# A minibinder for a Pseudidiomarina GGDEF domain

The target is a GGDEF domain-containing protein from Pseudidiomarina, possibly just one domain of it. Its binding site spans two helices and nearby loops, mixing hydrophobic side chains with polar and charged ones.

Target sequence: MTEQKIYEQELERLSITDELTGVYNRRYFMQQLEQLVVRFTPSTQAVVAIFDIDYFKQINDNYGHAEGDAVLCRLAQFMQQQLRPGDIFARTGGEEFGLLLHRTNAADAKRRLNAIRILVNELEFVPSTGIEQPYRVSATIGLTNVHVDDDKDSVLYRADHALYFGKNKGRNCVIWADDEADADVG

Starting 68-residue minibinder: EESEIQNFWEEFDKFEGNEEAQKAYLRRQLRILEERREEGDFTKEDSTILKAVLVILEDLEEEEEEER

All structures and binding outcomes here are computed, not measured. Each mutant is made from and compared with the parent sequence, the best design so far. Swaps are always in the binder, and target residues are marked as such.

## Helices 1 and 3 against the target

Problem 1. Binder W9, in helix 1, rests against target Q82, R112 and I116. What does W9N do?

Solution. The swap is predicted to impair binding, and the parent sequence stays. The mutant cannot be placed reliably on the target. Small, polar asparagine probably cannot cover the surface that the broad indole ring does.

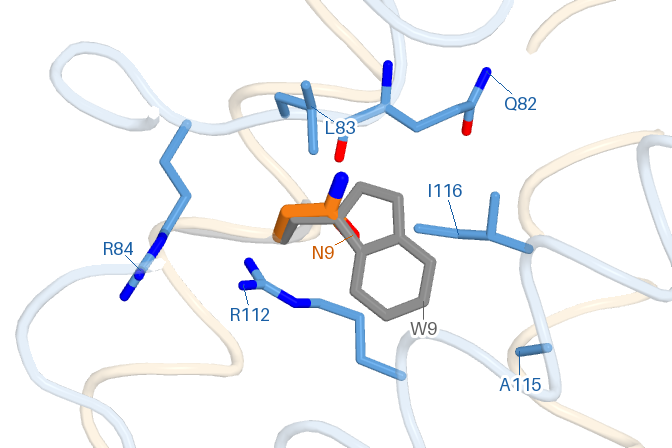
W9N on the parent pose, with the old side chain gray, the new one orange and target residues, including Q82, R112 and I116, blue. Dashes in these pictures mark polar contacts in a single prediction; the text counts only contacts that most of the models share.

Problem 2. W9M/G17Y changes the same tryptophan and a loop glycine whose backbone hydrogen-bonds to target D108. How does it fare?

Solution. This pair is predicted to impair binding and is dropped. No dependable pose emerges. Methionine may replace the ring poorly, or tyrosine may distort the loop.

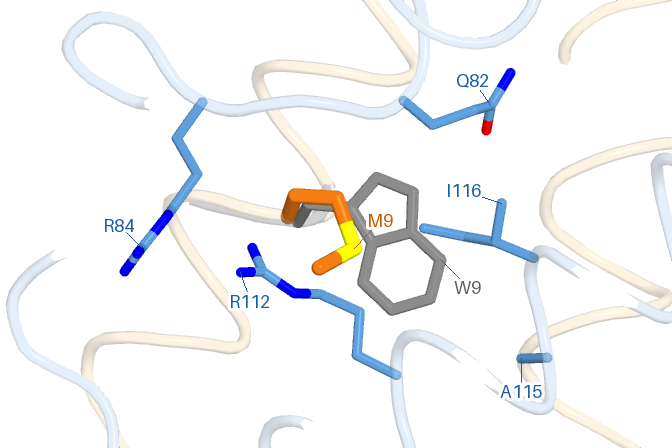
W9M on the parent pose, beside target Q82, R112 and I116.

Problem 3. Binder E2 has no lasting target contact, while I56, in helix 3, touches target R111 and A115. What follows from E2R/I56P?

Solution. The mutant is set aside, since it is predicted to impair binding. Its placement is uncertain. Proline, which disrupts helical hydrogen bonding, is the likelier cause, though it is not tested alone.

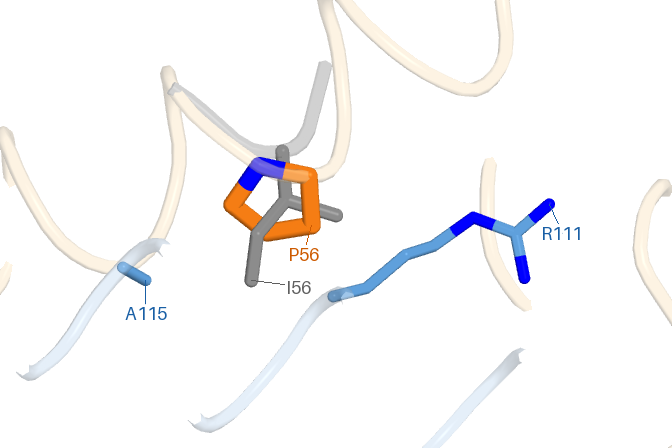
I56P beside target R111 and A115.

Problem 4. Binder D13 forms salt bridges with target R84 and R112. Binder K51 lies against target L119 and pairs with target E122. What does D13A/K51V do?

Solution. Together the swaps are predicted to impair binding, and neither is kept. There is no trustworthy pose to inspect. Lost charges need not be the cause: valine is short and favors helices less than lysine does.

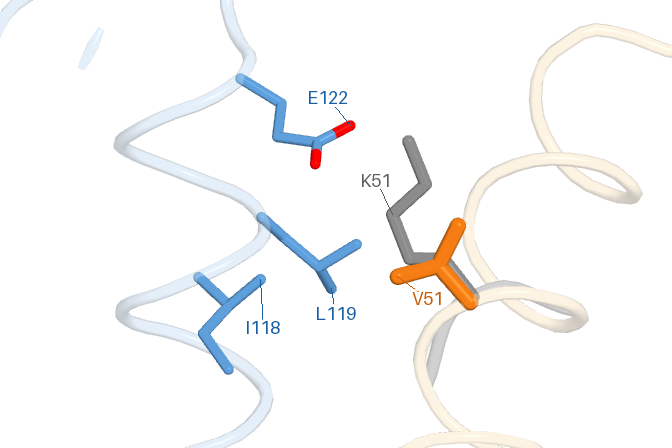
K51V on the parent pose, near target I118, L119 and E122.

Problem 5. E2S/W9S changes the noncontacting glutamate and the tryptophan lying on target Q82, R112 and I116. What is the effect?

Solution. It is predicted to impair binding, so the parent sequence stands. Like both earlier mutants lacking W9, it has no reliable pose, which points toward the missing ring.

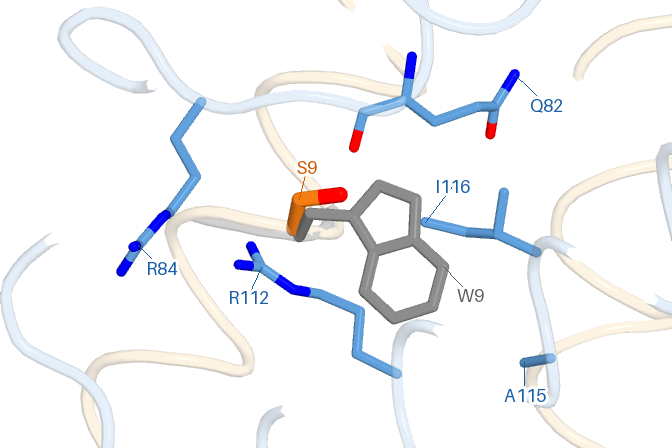
W9S on the parent pose, near target Q82, R112 and I116.

## Around target I118 and P85

Problem 6. Binder E10 grazes target R84 and P85, and binder V55 sits on target A115 and I118. How does E10D/V55K compare?

Solution. Binding is predicted to stay about the same, and the swaps are not adopted. D10 grazes target R84. K55 keeps valine's contacts, probably through its hydrocarbon stem, but brings its charge near target R117. Binder D59 trades its salt bridge with target R111 for a hydrogen bond to target N114.

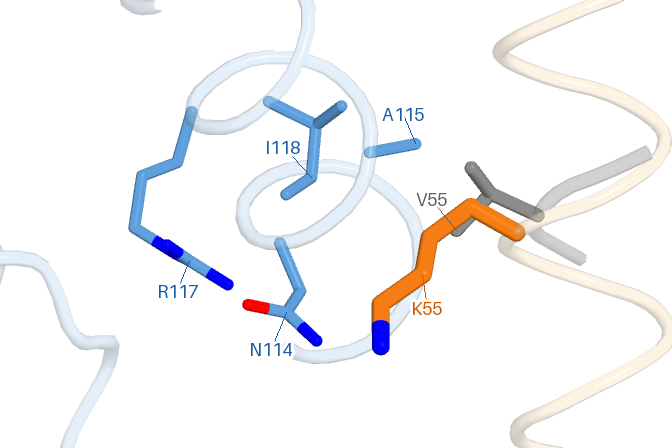
V55K among target N114, A115, R117 and I118.

Problem 7. E4A/K51L replaces a glutamate with no lasting contact and the lysine touching target L119 and E122. What happens?

Solution. The pair is predicted to improve binding, and this mutant becomes the parent sequence. L51 gives up the salt bridge but touches target I118 as well as L119 and E122, while A4 finds no partner. Leucine plausibly suits this hydrophobic patch, though alanine may also stabilize helix 1.

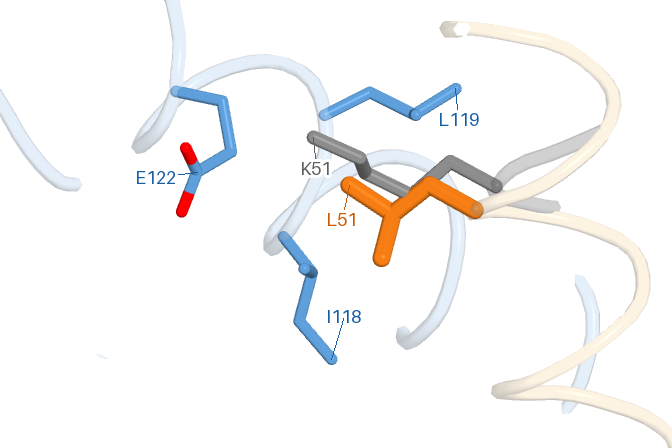
K51L beside target I118, L119 and E122.

Problem 8. Binder E10 now only brushes target P85, and binder I32, in helix 2, has no stable target contact. What does E10Q/I32R do?

Solution. Both swaps are carried forward, as together they are predicted to improve binding. Q10 settles against target P85, while R32 stays off the interface. A neutral amide may sit on proline more comfortably than a carboxylate, but either swap could contribute.

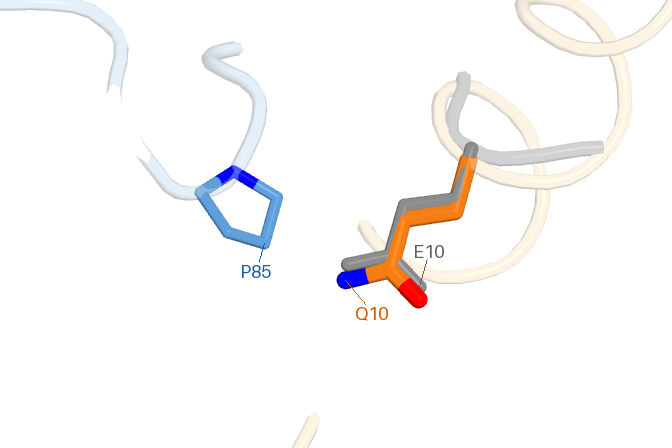
E10Q beside target P85.

## Around target R111 and R84

Problem 9. Binder V55 meets target A115 and I118, and binder L60 leans on target R111. How does V55M/L60N fare?

Solution. It is predicted to impair binding severely and is discarded. No convincing pose is found. Asparagine may lose leucine's packing on the arginine stem. Methionine could also matter, although the long lysine fits at position 55 in mutant 6.

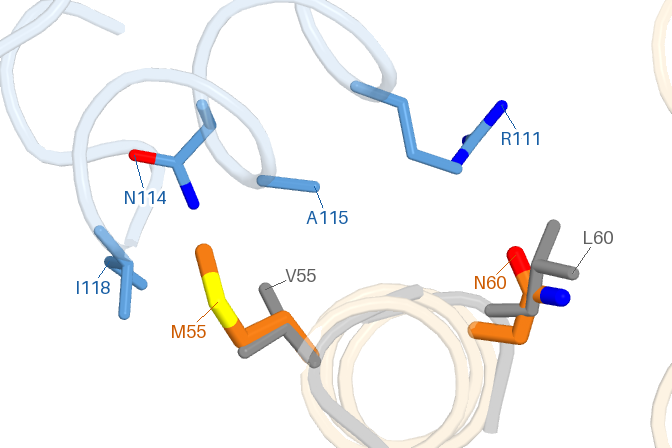
V55M/L60N on the parent pose, near target R111, A115 and I118.

Problem 10. What if that leucine on target R111 is swapped alone, as L60Y?

Solution. Tyrosine is predicted to impair binding, so leucine stays. Y60 still touches target R111, and the contacts do not explain the difference.

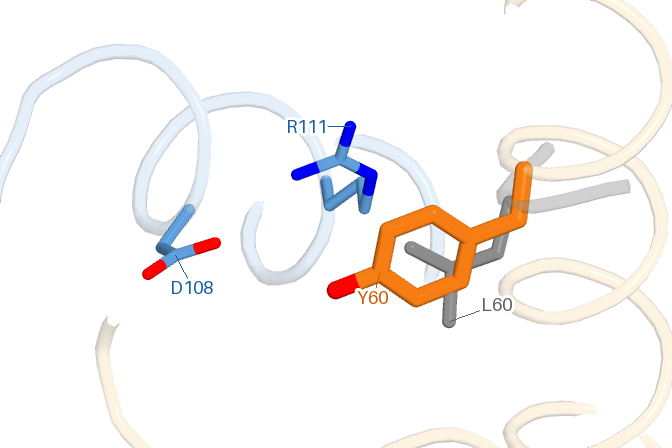
L60Y near target D108 and R111.

Problem 11. In the current parent sequence, D13 lies against target R84 and forms a salt bridge with it. What does D13G do?

Solution. This single swap is predicted to improve binding greatly and joins the parent sequence. G13 only skims target R84, so no added contact explains the gain. Perhaps removing the side chain relieves crowding or the cost of partly burying a charge.

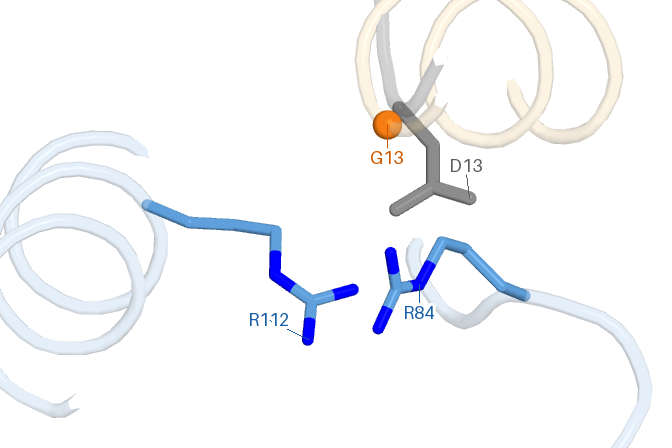
D13G near target R84 and R112.

Problem 12. Binder T48 touches target L119, and binder D59 forms a salt bridge with target R111. What comes of T48Q/D59M?

Solution. The combination is predicted to improve binding and is kept. Q48 reaches target F78 as well as L119, and M59 lies along target R111 and N114, although binder L51 loses touch with target E122. The longer side chains probably cover more surface, but their shares cannot be separated.

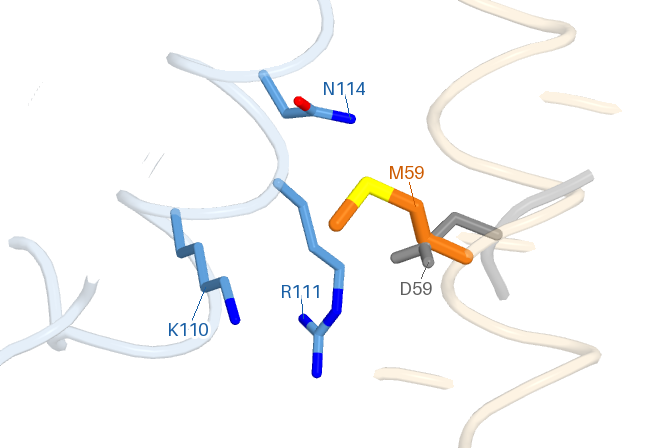
D59M near target K110, R111 and N114.

## In and around helix 1

Problem 13. Neither F12 nor Y25 of the binder consistently touches the target. What does F12L/Y25F do?

Solution. Predicted binding is essentially unchanged, and the parent sequence is retained. Neither new side chain engages the target.

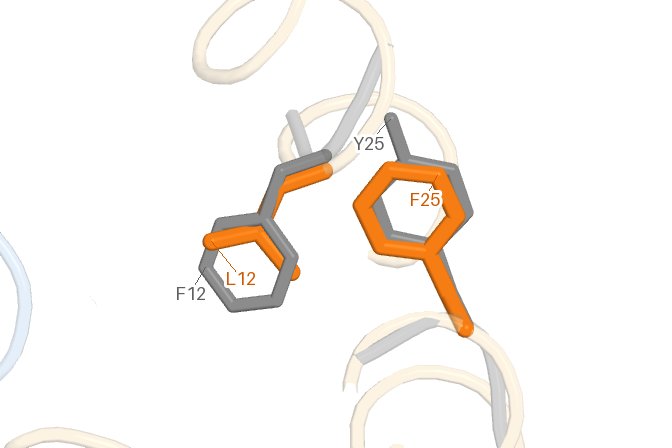
F12L/Y25F, with no target residue near enough to draw.

Problem 14. Binder Q6 now lightly touches target Q80 and Q81, and the binder's terminal R68 has no regular partner. How does Q6K/R68Q compare?

Solution. These swaps are predicted to impair binding sharply and are dropped. Neither new residue holds a target contact, the binder shifts, and its E16 loses a hydrogen bond to the backbone of target N105. Lysine may be unwelcome beside this arginine-rich site.

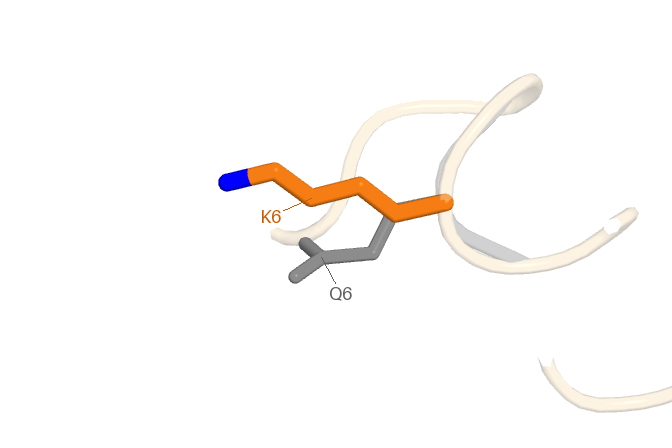
Q6K with the parent binder laid onto the new pose and no target residue near enough to draw.

Problem 15. S3D/F12L changes two residues without persistent target contacts. What is the result?

Solution. The mutant is predicted to impair binding and is not kept. Neither position gains a contact, leaving the result unexplained. Since F12L also appears in the neutral mutant 13, suspicion leans toward S3D.

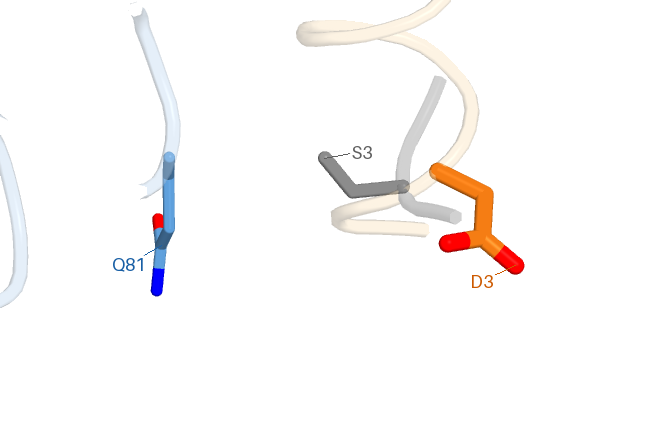
S3D near target Q81.

Problem 16. Q6K/N7D alters the glutamine brushing target Q80 and Q81, plus its noncontacting neighbor. What happens?

Solution. The parent sequence stays, because the pair is predicted to impair binding greatly. The pose becomes uncertain. Two large setbacks share Q6K, which implicates it without isolating it.

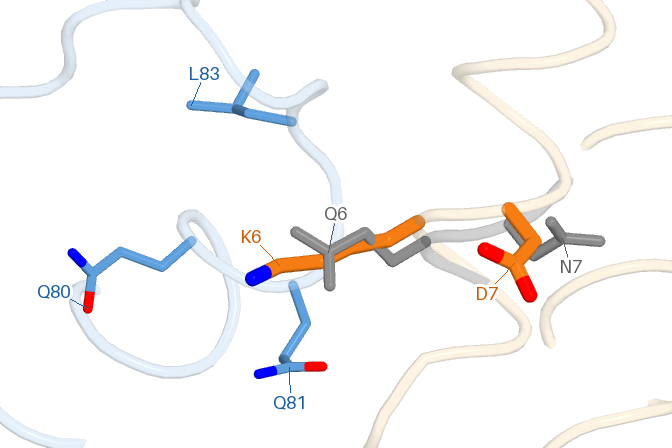
Q6K/N7D on the parent pose, near target Q80, Q81 and L83.

Problem 17. Binder E16 hydrogen-bonds to target T104 and the backbone of target N105, close to the like-charged target D108. Binder L51 covers target I118 and L119. What does E16L/L51I do?

Solution. It is predicted to impair binding severely and is rejected. No reliable placement remains. Leucine's side chain cannot make those hydrogen bonds, a likely cost, and isoleucine's branching near the backbone may also fit poorly.

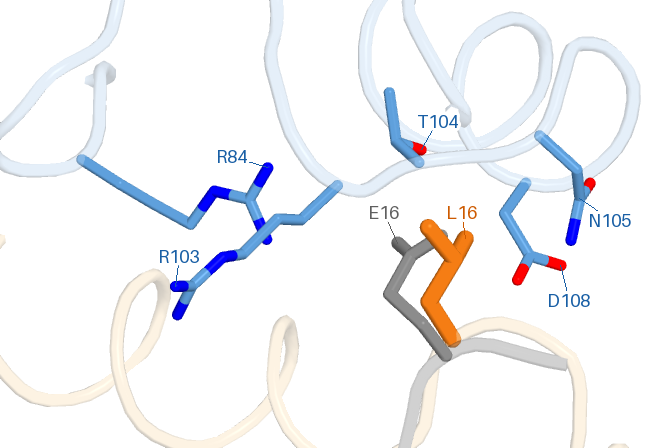
E16L on the parent pose, near target T104, N105 and D108.

## The whole interface

The best design is mutant 12, which carries E4A/Q10-forming E10Q/D13G/I32R/T48Q/K51L/D59M. Together these swaps are predicted to improve binding greatly over the start.

Final sequence: EESAIQNFWQEFGKFEGNEEAQKAYLRRQLRRLEERREEGDFTKEDSQILLAVLVILEMLEEEEEEER

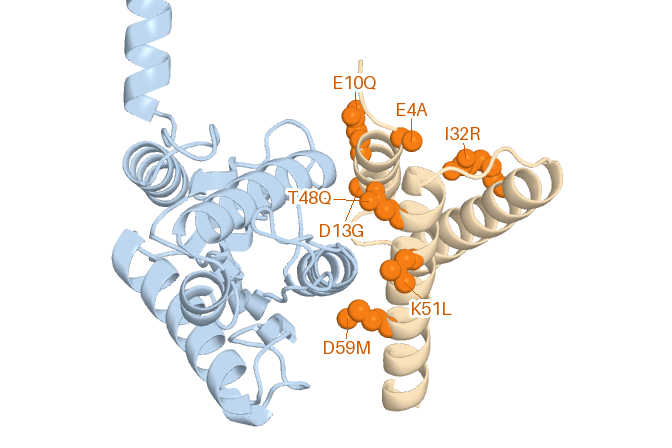
The final complex, with the target pale blue, the binder pale orange and side chains changed from the start as orange spheres.

In binder helix 1, the predictions favor tryptophan at 9 against target Q82, R112 and I116, glutamine at 10 on target P85, and glycine at 13, the only gain traced to a single swap. Beyond that helix, they favor keeping the polar contacts: binder E16 with target T104 and N105, binder G17 and Q22 with target D108, and binder E19 with target R111.

Along helix 3, they favor mostly uncharged packing: glutamine at 48 on target F78 and L119, leucine at 51 on target I118 and L119, and V55, I56, M59 and L60 along the target helix from R111 to I118. The starting salt bridges at binder positions 13, 51 and 59 appear dispensable.

The predictions argue against a smaller residue at 9 or tyrosine at 60. On evidence from paired swaps only, they also discourage lysine at 6, leucine at 16, valine or isoleucine at 51, proline at 56 and asparagine at 60.